Tuning a helical minibinder against Dace_0903

The starting design is a 71-residue minibinder that lays its third helix against a helix and a neighbouring strand of its target, the bacterial UPF0102 protein Dace_0903. All structures and binding effects here are predictions from modelled interfaces, not measurements.

Target: MTQQRLTLGRWGEQQAADYLRRRLYRIVTCNYRCHYGEIDLIVRRGKTLAFVEVKTRKSRCYGTPQEAVTPRKQQQIIATAQHYLTTQQPSTQTVRFDVIAINVDGDKTQINHIVDAFELH

Starting binder: HPRRTLEELEQSPDPEMRRLVRILRRLLRRARRGELSQVIHLQIQYIISLAQDGAPASEIRRLVRRLRAQI

A model of the two together, with the target as the first chain:
């Protein structure tokens, strides 16, 4: 019965996972961690593996999801994904870095899936 | 531990590290030209960063072998 103590962040991750499943993504791993950082969701659809950052906010000022991932956070996510790819060696050909922004305003929930939010240089 | 540059690693007193870094640089150039998958490109960058952070040549060799088996 630990679900009664879900934080907004954990609830948001569940909402994002459900959203992605409805769009035929398979959830590979949740909350992958290494010493470089953490990735909220690792998902697969077809030949693509996506590393997903989930951002959940309660806001009446629905600031833009453009305050998405700072360059420093992007570097942490990329390093964590590199660790995952090197250690887990998944059978995939392409990778993608996505953001799912969830805005909660009272009883309304809006989900914005930003595909290819940032990329390897 | 100051982070080493690739140029410093290419001049390492350890001949195995020098060889491994030259292999990694060639692979990185191939990846940047689009000749290798994005997954391999990310792994190359990771292995290079480990070498720059002081990982021993034996660890870098093991990772390079595993990487090349995927190509």
């Amino acid at each position: 019965m630990t679900q009664q103590r879900l934080t907004l962040g954990r609830w948001g991750e569940q909402q994002a996972a459900d959203y992605l499943r409805r769009r035929l993504y398979r959830i590979v791993t949740c909350n992958y961690r290494c010493h470089y950082g953490e990735i909220d969701l690792i998902v697969r659809r077809g030949k693509t593996l996506a590393f997903v950052e989930v951002k959940t906010r309660k806001s009446r000022c629905y600031g833009t999801p453009q305050e998405a991932v700072t360059p420093r956070k992007q570097q942490q996510i990329i390093a964590t994904a590199q660790h995952y790819l090197t250690t887990q060696q998944p059978s995939t050909q392409t990778v993608r870095f996505d953001v799912i922004a969830i805005n909660v305003d009272g009883d309304k929930t809006q989900i914005n899936h930003i595909v290819d939010a940032f990329e390897l240089h | 531990h100051p982070r080493r540059t690739l140029e410093e690693l290419e001049q390492s007193p350890d001949p195995e590290m020098r060889r491994l870094v030259r292999i990694l640089r060639r692979l990185l150039r191939r990846a940047r030209r689009g000749e290798l998958s994005q997954v391999i490109h990310l792994q190359i960058q990771y292995i290079i960063s480990l070498a720059q952070d002081g990982a021993p040549a034996s660890e870098i060799r093991r990772l390079v072998r595993r990487l090349r088996a995927q190509i």

On the binder's third helix, Leu42 and Tyr46 make the broadest contacts, flanked by Gln38, Val39, Gln43 and Gln45. Arg66 reaches over from the fourth helix to the target's Gln89. Every swap is in the binder, and each round is compared with the reference, the best design so far.

What does Leu42→Ile/Tyr46→Thr do to binding? Prediction: impairs it. Leu42 rests on the target's Gln82, Leu85, Val95 and Leu120, and Tyr46 covers target Tyr36, Gln82, His83 and Thr86. The variant has no reliable placement, but its shorter-reaching side chains probably cover less surface.

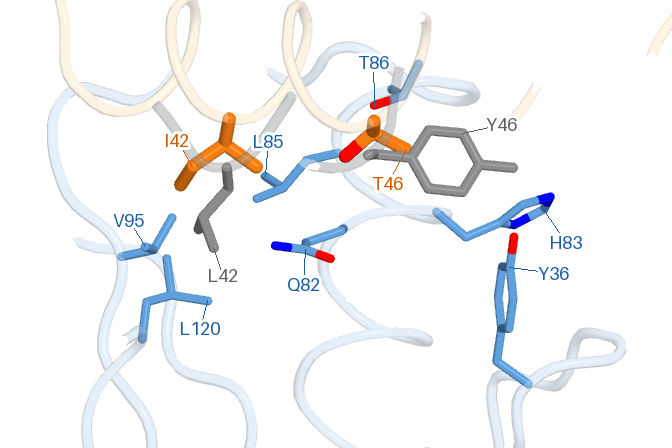
Leu42→Ile/Tyr46→Thr near Tyr36, Gln82 and Leu85, with old side chains gray, new ones orange and target residues blue. Here and below, any dashes link polar atoms that lie close in one sampled model; a bond that most other predictions lack is treated as absent in the text.

Is Gln45→Asn/Leu63→Ile an upgrade? Prediction: no, a downgrade. Gln45 hydrogen-bonds to the target's Gln82 and leans on its Leu120, while Leu63, on the fourth helix, only grazes target Thr86. Asparagine may be too short to stand in, though the new pose is uncertain.

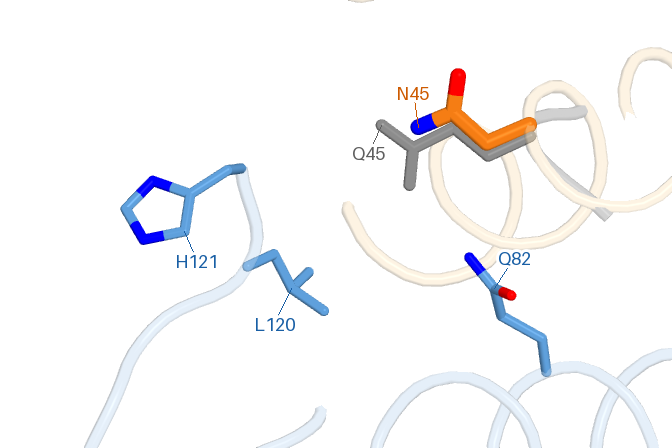
Gln45→Asn beside target Gln82 and Leu120.

Does Val39→Tyr/Gln43→Val make the binder bind better? Prediction: no, it binds worse. Val39 touches Thr92 in a target loop, and Gln43 lies across target Leu85 and Thr86. No dependable pose emerges; tyrosine might crowd the loop, or valine might fall short of the helix.

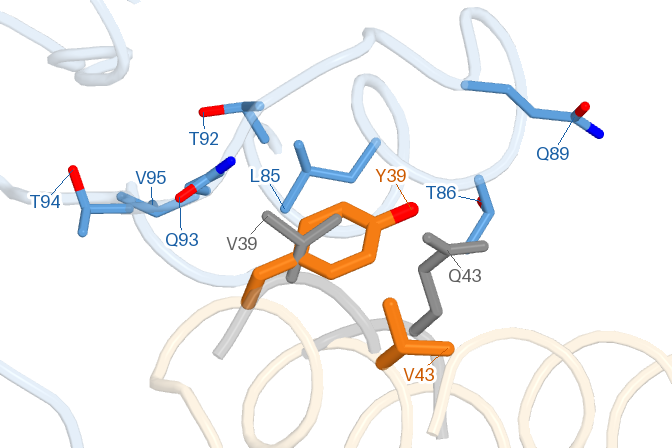
Val39→Tyr/Gln43→Val near target Leu85, Thr86 and Thr92.

How does Val39→Thr/Leu42→Asp affect binding? Prediction: impairs it severely. Threonine is about valine's size, but aspartate brings a charge to Leu42's largely greasy site. Burying that charge would be costly, a plausible explanation that the unresolved pose cannot confirm.

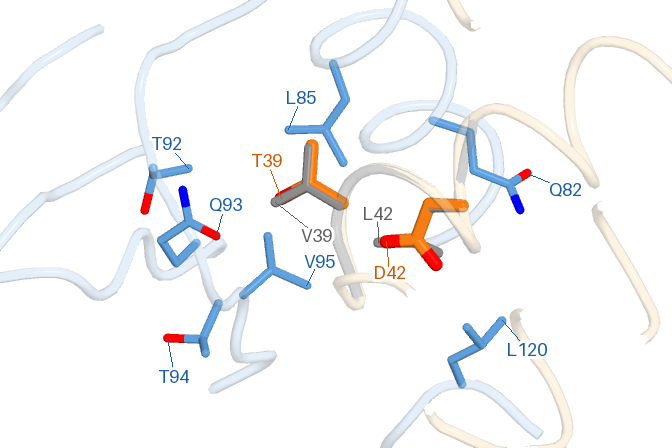
Val39→Thr/Leu42→Asp, overlaid on the reference pose, near target Leu85, Thr92 and Val95.

Is Gln38→Ala/Gln45→Met a step up? Prediction: no, a step down. Neither new side chain can reproduce the old hydrogen bonds, from Gln38 to the backbone of target Val95 and from Gln45 to target Gln82. Where this variant sits is unclear.

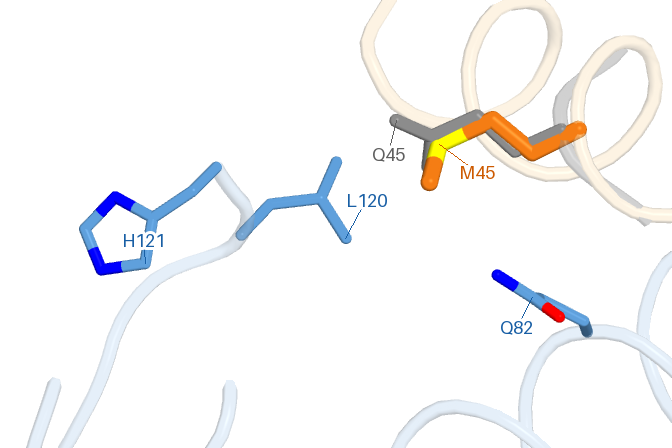
Gln45→Met beside target Gln82 and Leu120.

Does Gln43→Tyr/Gln45→Arg tighten binding? Prediction: no, it binds far worse. Both glutamines lie against the target's helix, and both replacements are larger. Crowding is possible, but there is no trustworthy pose to check.

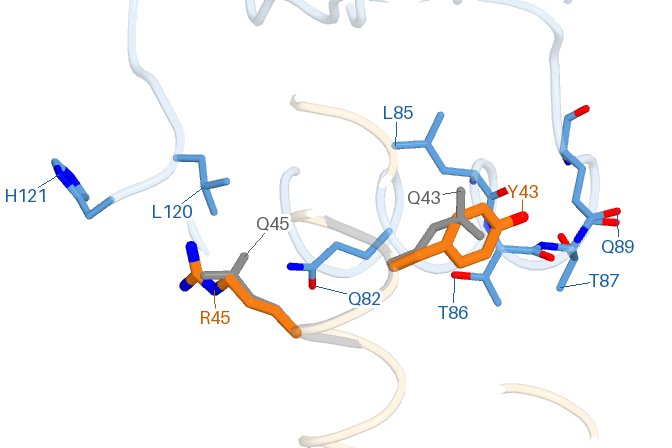
Gln43→Tyr/Gln45→Arg, overlaid on the reference pose, near target Gln82, Leu85 and Thr86.

What happens to binding with Ile23→Ala/Gln38→Ser? Prediction: it weakens. Gln38 both packs against and hydrogen-bonds to target Val95. Ile23, on the second helix, has no lasting target contact, though trimming it could loosen the binder's fold. The model cannot place the variant, and either swap could be responsible.

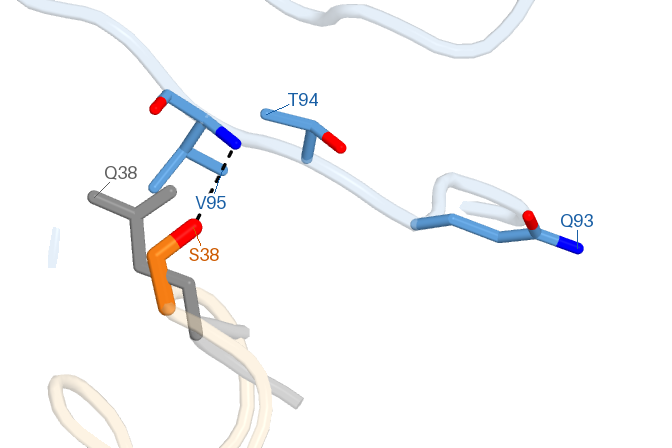
Gln38→Ser beside target Gln93, Thr94 and Val95.

Is Gln38→Ala/Leu63→His/Arg66→Glu an improvement? Prediction: no, a downgrade. Alanine gives up the side-chain bond to target Val95, histidine puts a polar ring near target Thr86, and glutamate reverses the charge facing target Gln89. With the pose in doubt, these effects cannot be separated.

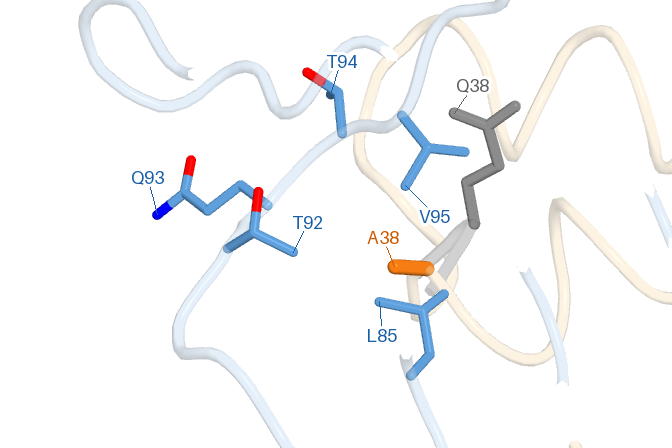
Gln38→Ala near target Gln93 and Val95.

Does Val39→Asn/Gln70→Arg help the binder hold on? Prediction: yes, binding goes up sharply. Where valine simply touched target Thr92, Asn39 hydrogen-bonds to the backbone of target Pro90 and Thr92. An amide suits a loop with exposed backbone groups. The binder's own backbone at positions 38 and 39 now pairs with target Gln93, and Leu42 reaches target Phe97.

On the fourth helix, Gln70 only brushed target Gln89, whereas Arg70 packs against it and hydrogen-bonds to it, as Arg66 loses that bond. The pair appears to secure the loop together, and both swaps enter the reference.

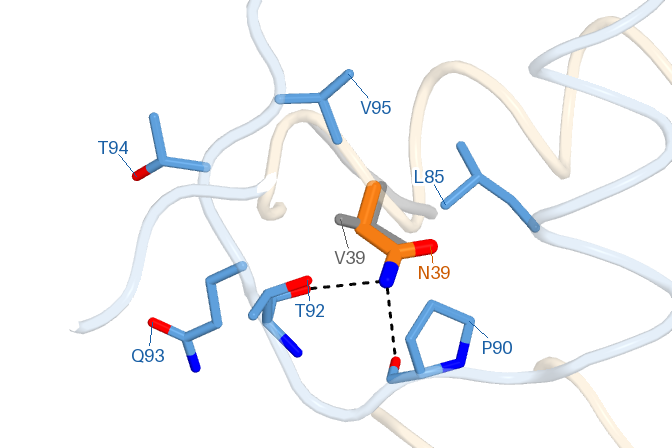
Val39→Asn against target Pro90, Thr92 and Gln93.

What is the effect of Gln38→His/Gln45→Val? Prediction: binding is badly impaired. Gln38 bonds to the backbone of target Gln93 and Val95, and Gln45 rests on target Leu120. A rigid ring and a short branched side chain may not fit these spots, though no convincing pose is found.

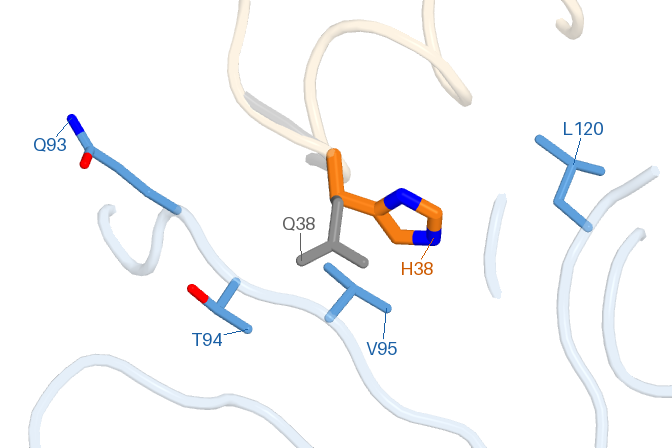
Gln38→His, overlaid on the reference pose, near target Gln93 and Val95.

Is Gln38→Ser/Leu42→Met an upgrade? Prediction: yes, an upgrade. Ser38 stops packing on target Val95 but keeps the hydrogen bonds to the target's backbone. Met42 retains leucine's packing partners and adds target Ala81, though its backbone bond to target Gln82 drops out. Flexible methionine may fill this hollow better. Serine at 38 also appeared in an earlier losing pair, so context seems to matter. Both swaps carry forward.

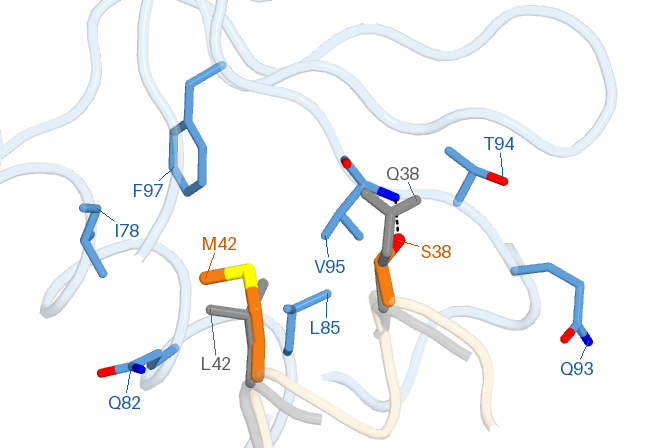
Gln38→Ser/Leu42→Met among target Leu85, Gln93, Val95 and Phe97.

Does Ser38→Ile/Tyr46→Thr strengthen binding? Prediction: no, it binds much worse. Isoleucine lacks serine's hydroxyl for bonding to the target strand, and threonine is unlikely to span tyrosine's patch from target Tyr36 to Thr86. The new contacts cannot be read reliably.

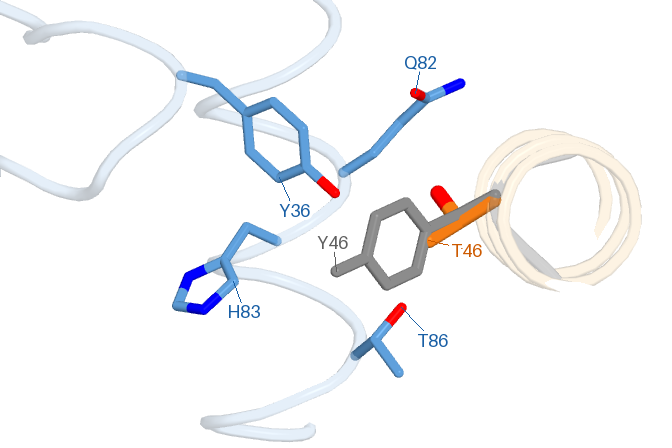
Tyr46→Thr, overlaid on the reference pose, near target Tyr36, His83 and Thr86.

How does binding fare with Leu50→Pro/Arg66→Lys? Prediction: it falls steeply. Leu50 hardly meets target Tyr36, but proline could disrupt the binder's main contact helix. Lysine keeps the charge of Arg66, yet may miss its current bond to the backbone of target Thr86. The placement is too uncertain to choose between these explanations.

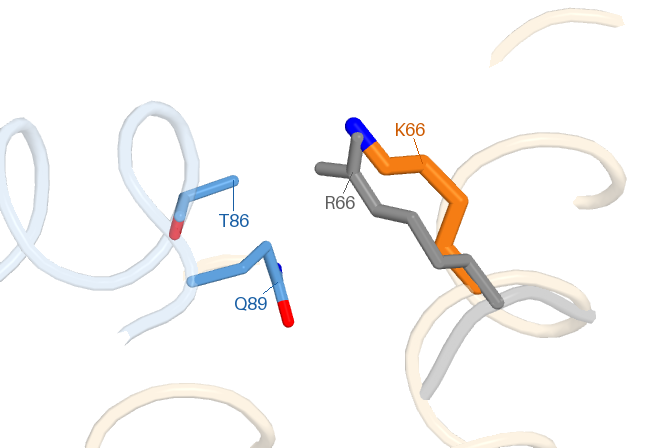
Arg66→Lys beside target Thr86 and Gln89.

Is Ser38→Gln/Asn39→Ser/Met42→Leu a step up? Prediction: no, a big step down. Ser39 keeps the backbone pairing with target Gln93 but loses asparagine's bonds to target Pro90 and Thr92. Gln38 loses its own pairing with Gln93, Leu42 misses target Ala81 and Phe97, and Arg66 lets go of target Thr86. The grip on both loop and hollow looks looser, although no single swap is isolated.

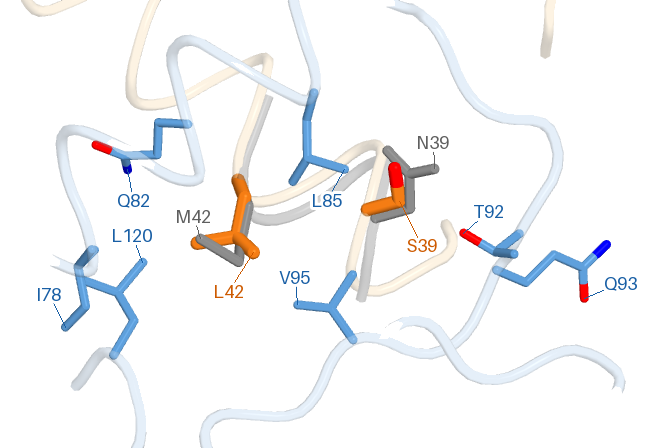
Asn39→Ser/Met42→Leu near target Leu85, Thr92 and Gln93.

Does Asn39→Lys/Gln45→Asn/Tyr46→Lys make for a better binder? Prediction: no, it binds far worse. The swaps remove the amide holding the target loop, shorten the side chain on target Leu120 and take the ring off the target helix. Any could matter, and the model settles on no clear pose.

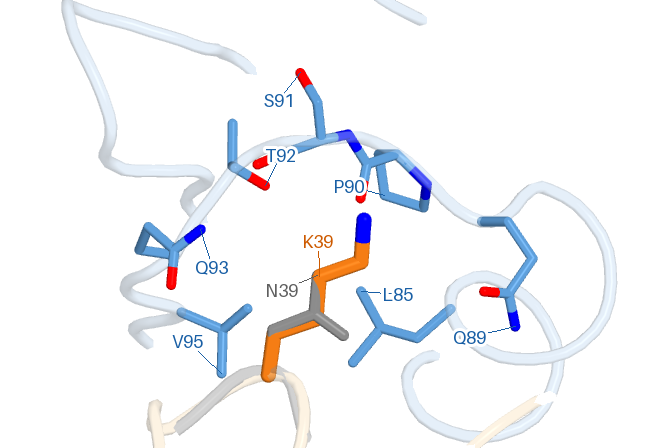
Asn39→Lys, overlaid on the reference pose, near target Pro90, Thr92 and Gln93.

What does Met42→Ala/Gln43→Leu/Leu63→Lys do to binding? Prediction: impairs it heavily. Alanine would leave the hollow mostly empty, leucine cannot make the hydrogen bond Gln43 now has with target Gln89, and lysine adds charge near target Thr86. This is chemical reasoning only, since the docking is unreliable.

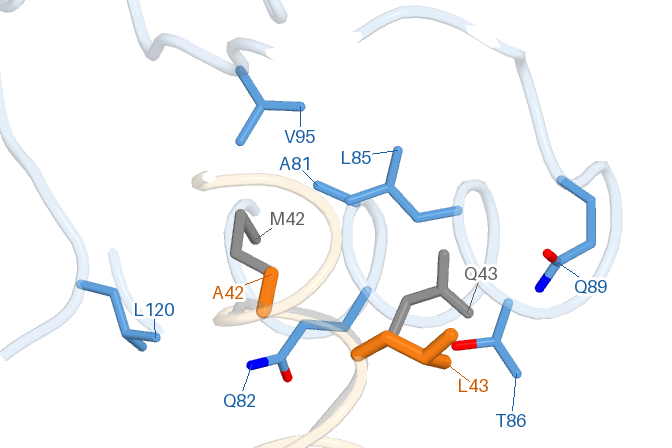
Met42→Ala/Gln43→Leu, overlaid on the reference pose, near target Ala81, Leu85 and Gln89.

Is His1→Gln/Ile44→Thr/Ser49→Asn an improvement? Prediction: yes, an upgrade. None of these positions had a persistent target contact, and afterwards only Asn49, on the third helix, even grazes target Gln82. Elsewhere, Ser38 gains a bond to the backbone of target Gln93, while Met42 trades target Val95 for Ile78 and bonds through its backbone to Gln82. The helix may be seated a little differently, but the contacts do not explain how the swaps help. All three join the reference.

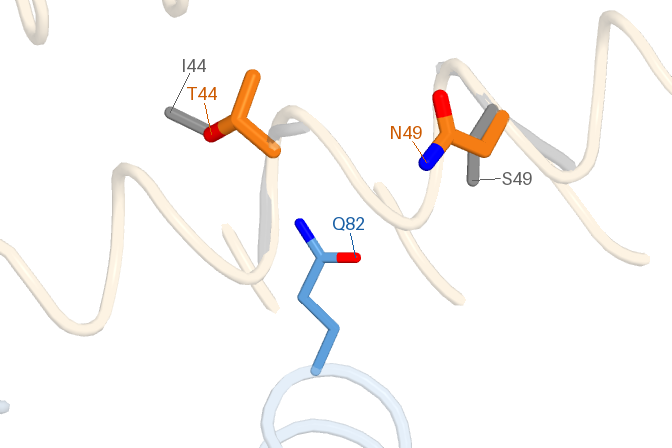
Ile44→Thr/Ser49→Asn, shown with target Gln82.

Does Gln43→His/Asn49→Leu/Leu63→Met improve the hold? Prediction: no, binding drops sharply. Gln43 packs on target Leu85 and hydrogen-bonds to target Gln89, a geometry histidine may not match. The other two positions only skim the target, but without a credible pose they cannot be ruled out.

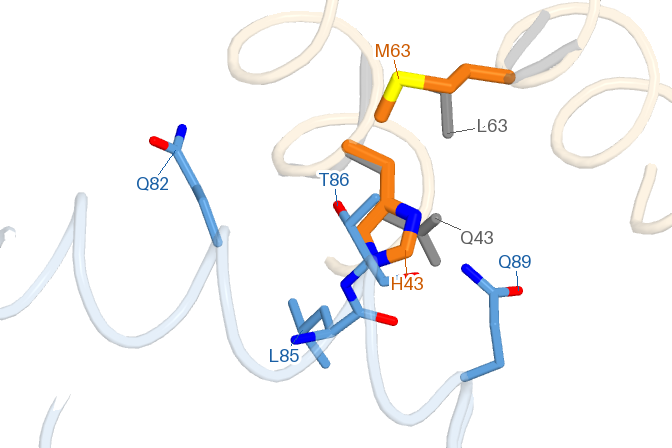
Gln43→His/Leu63→Met, overlaid on the reference pose, near target Leu85, Thr86 and Gln89.

How does Arg32→His/Tyr46→Thr affect binding? Prediction: impairs it greatly. Arg32 reaches from the second helix to the backbone of target His121, probably too far for histidine, and threonine again strips away tyrosine's broad face. The resulting arrangement is uncertain.

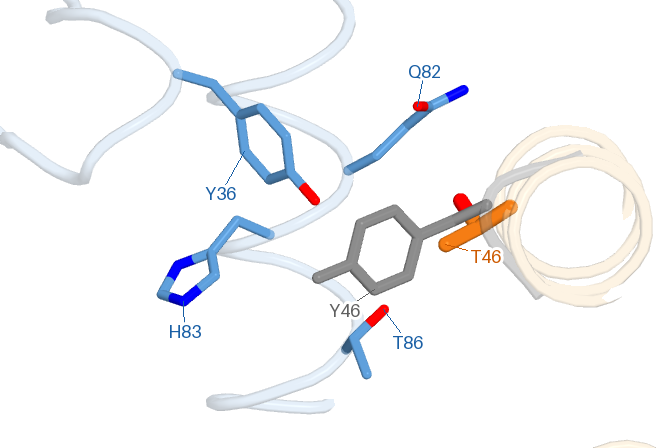
Tyr46→Thr near target Tyr36, Gln82, His83 and Thr86.

The best design overall carries His1→Gln/Gln38→Ser/Val39→Asn/Leu42→Met/Ile44→Thr/Ser49→Asn/Gln70→Arg. It is predicted to bind far better than the start, with a confidently modelled interface.

Final binder: QPRRTLEELEQSPDPEMRRLVRILRRLLRRARRGELSSNIHMQTQYIINLAQDGAPASEIRRLVRRLRARI

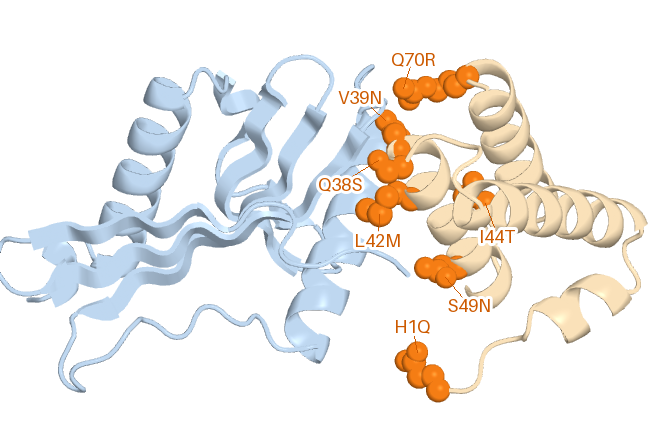
The whole final complex, with the target pale blue, the binder pale orange and side chains that differ from the start as orange spheres.

So what does this target want? The predictions favor a nonpolar anchor surrounded by well-placed hydrogen bonds. Binder position 42 suits a long, flexible hydrophobic side chain, with methionine nestled among target Ile78, Ala81, Leu85, Phe97 and Leu120. Position 46 appears to need tyrosine's broad ring on the target helix. Ser38 and Asn39 supply small polar groups for the target backbone along Pro90 to Val95. Gln43, Arg66 and Arg70 gather around target Gln89, Gln45 rests on target Leu120, and Arg32 reaches target His121.

The predictions argue against shrinking or charging position 42, losing the ring at 46 or the amide at 39, replacing the glutamines at 43 and 45, and putting proline in the contact helix. Every round combines swaps, so these preferences are inferences from groups of changes.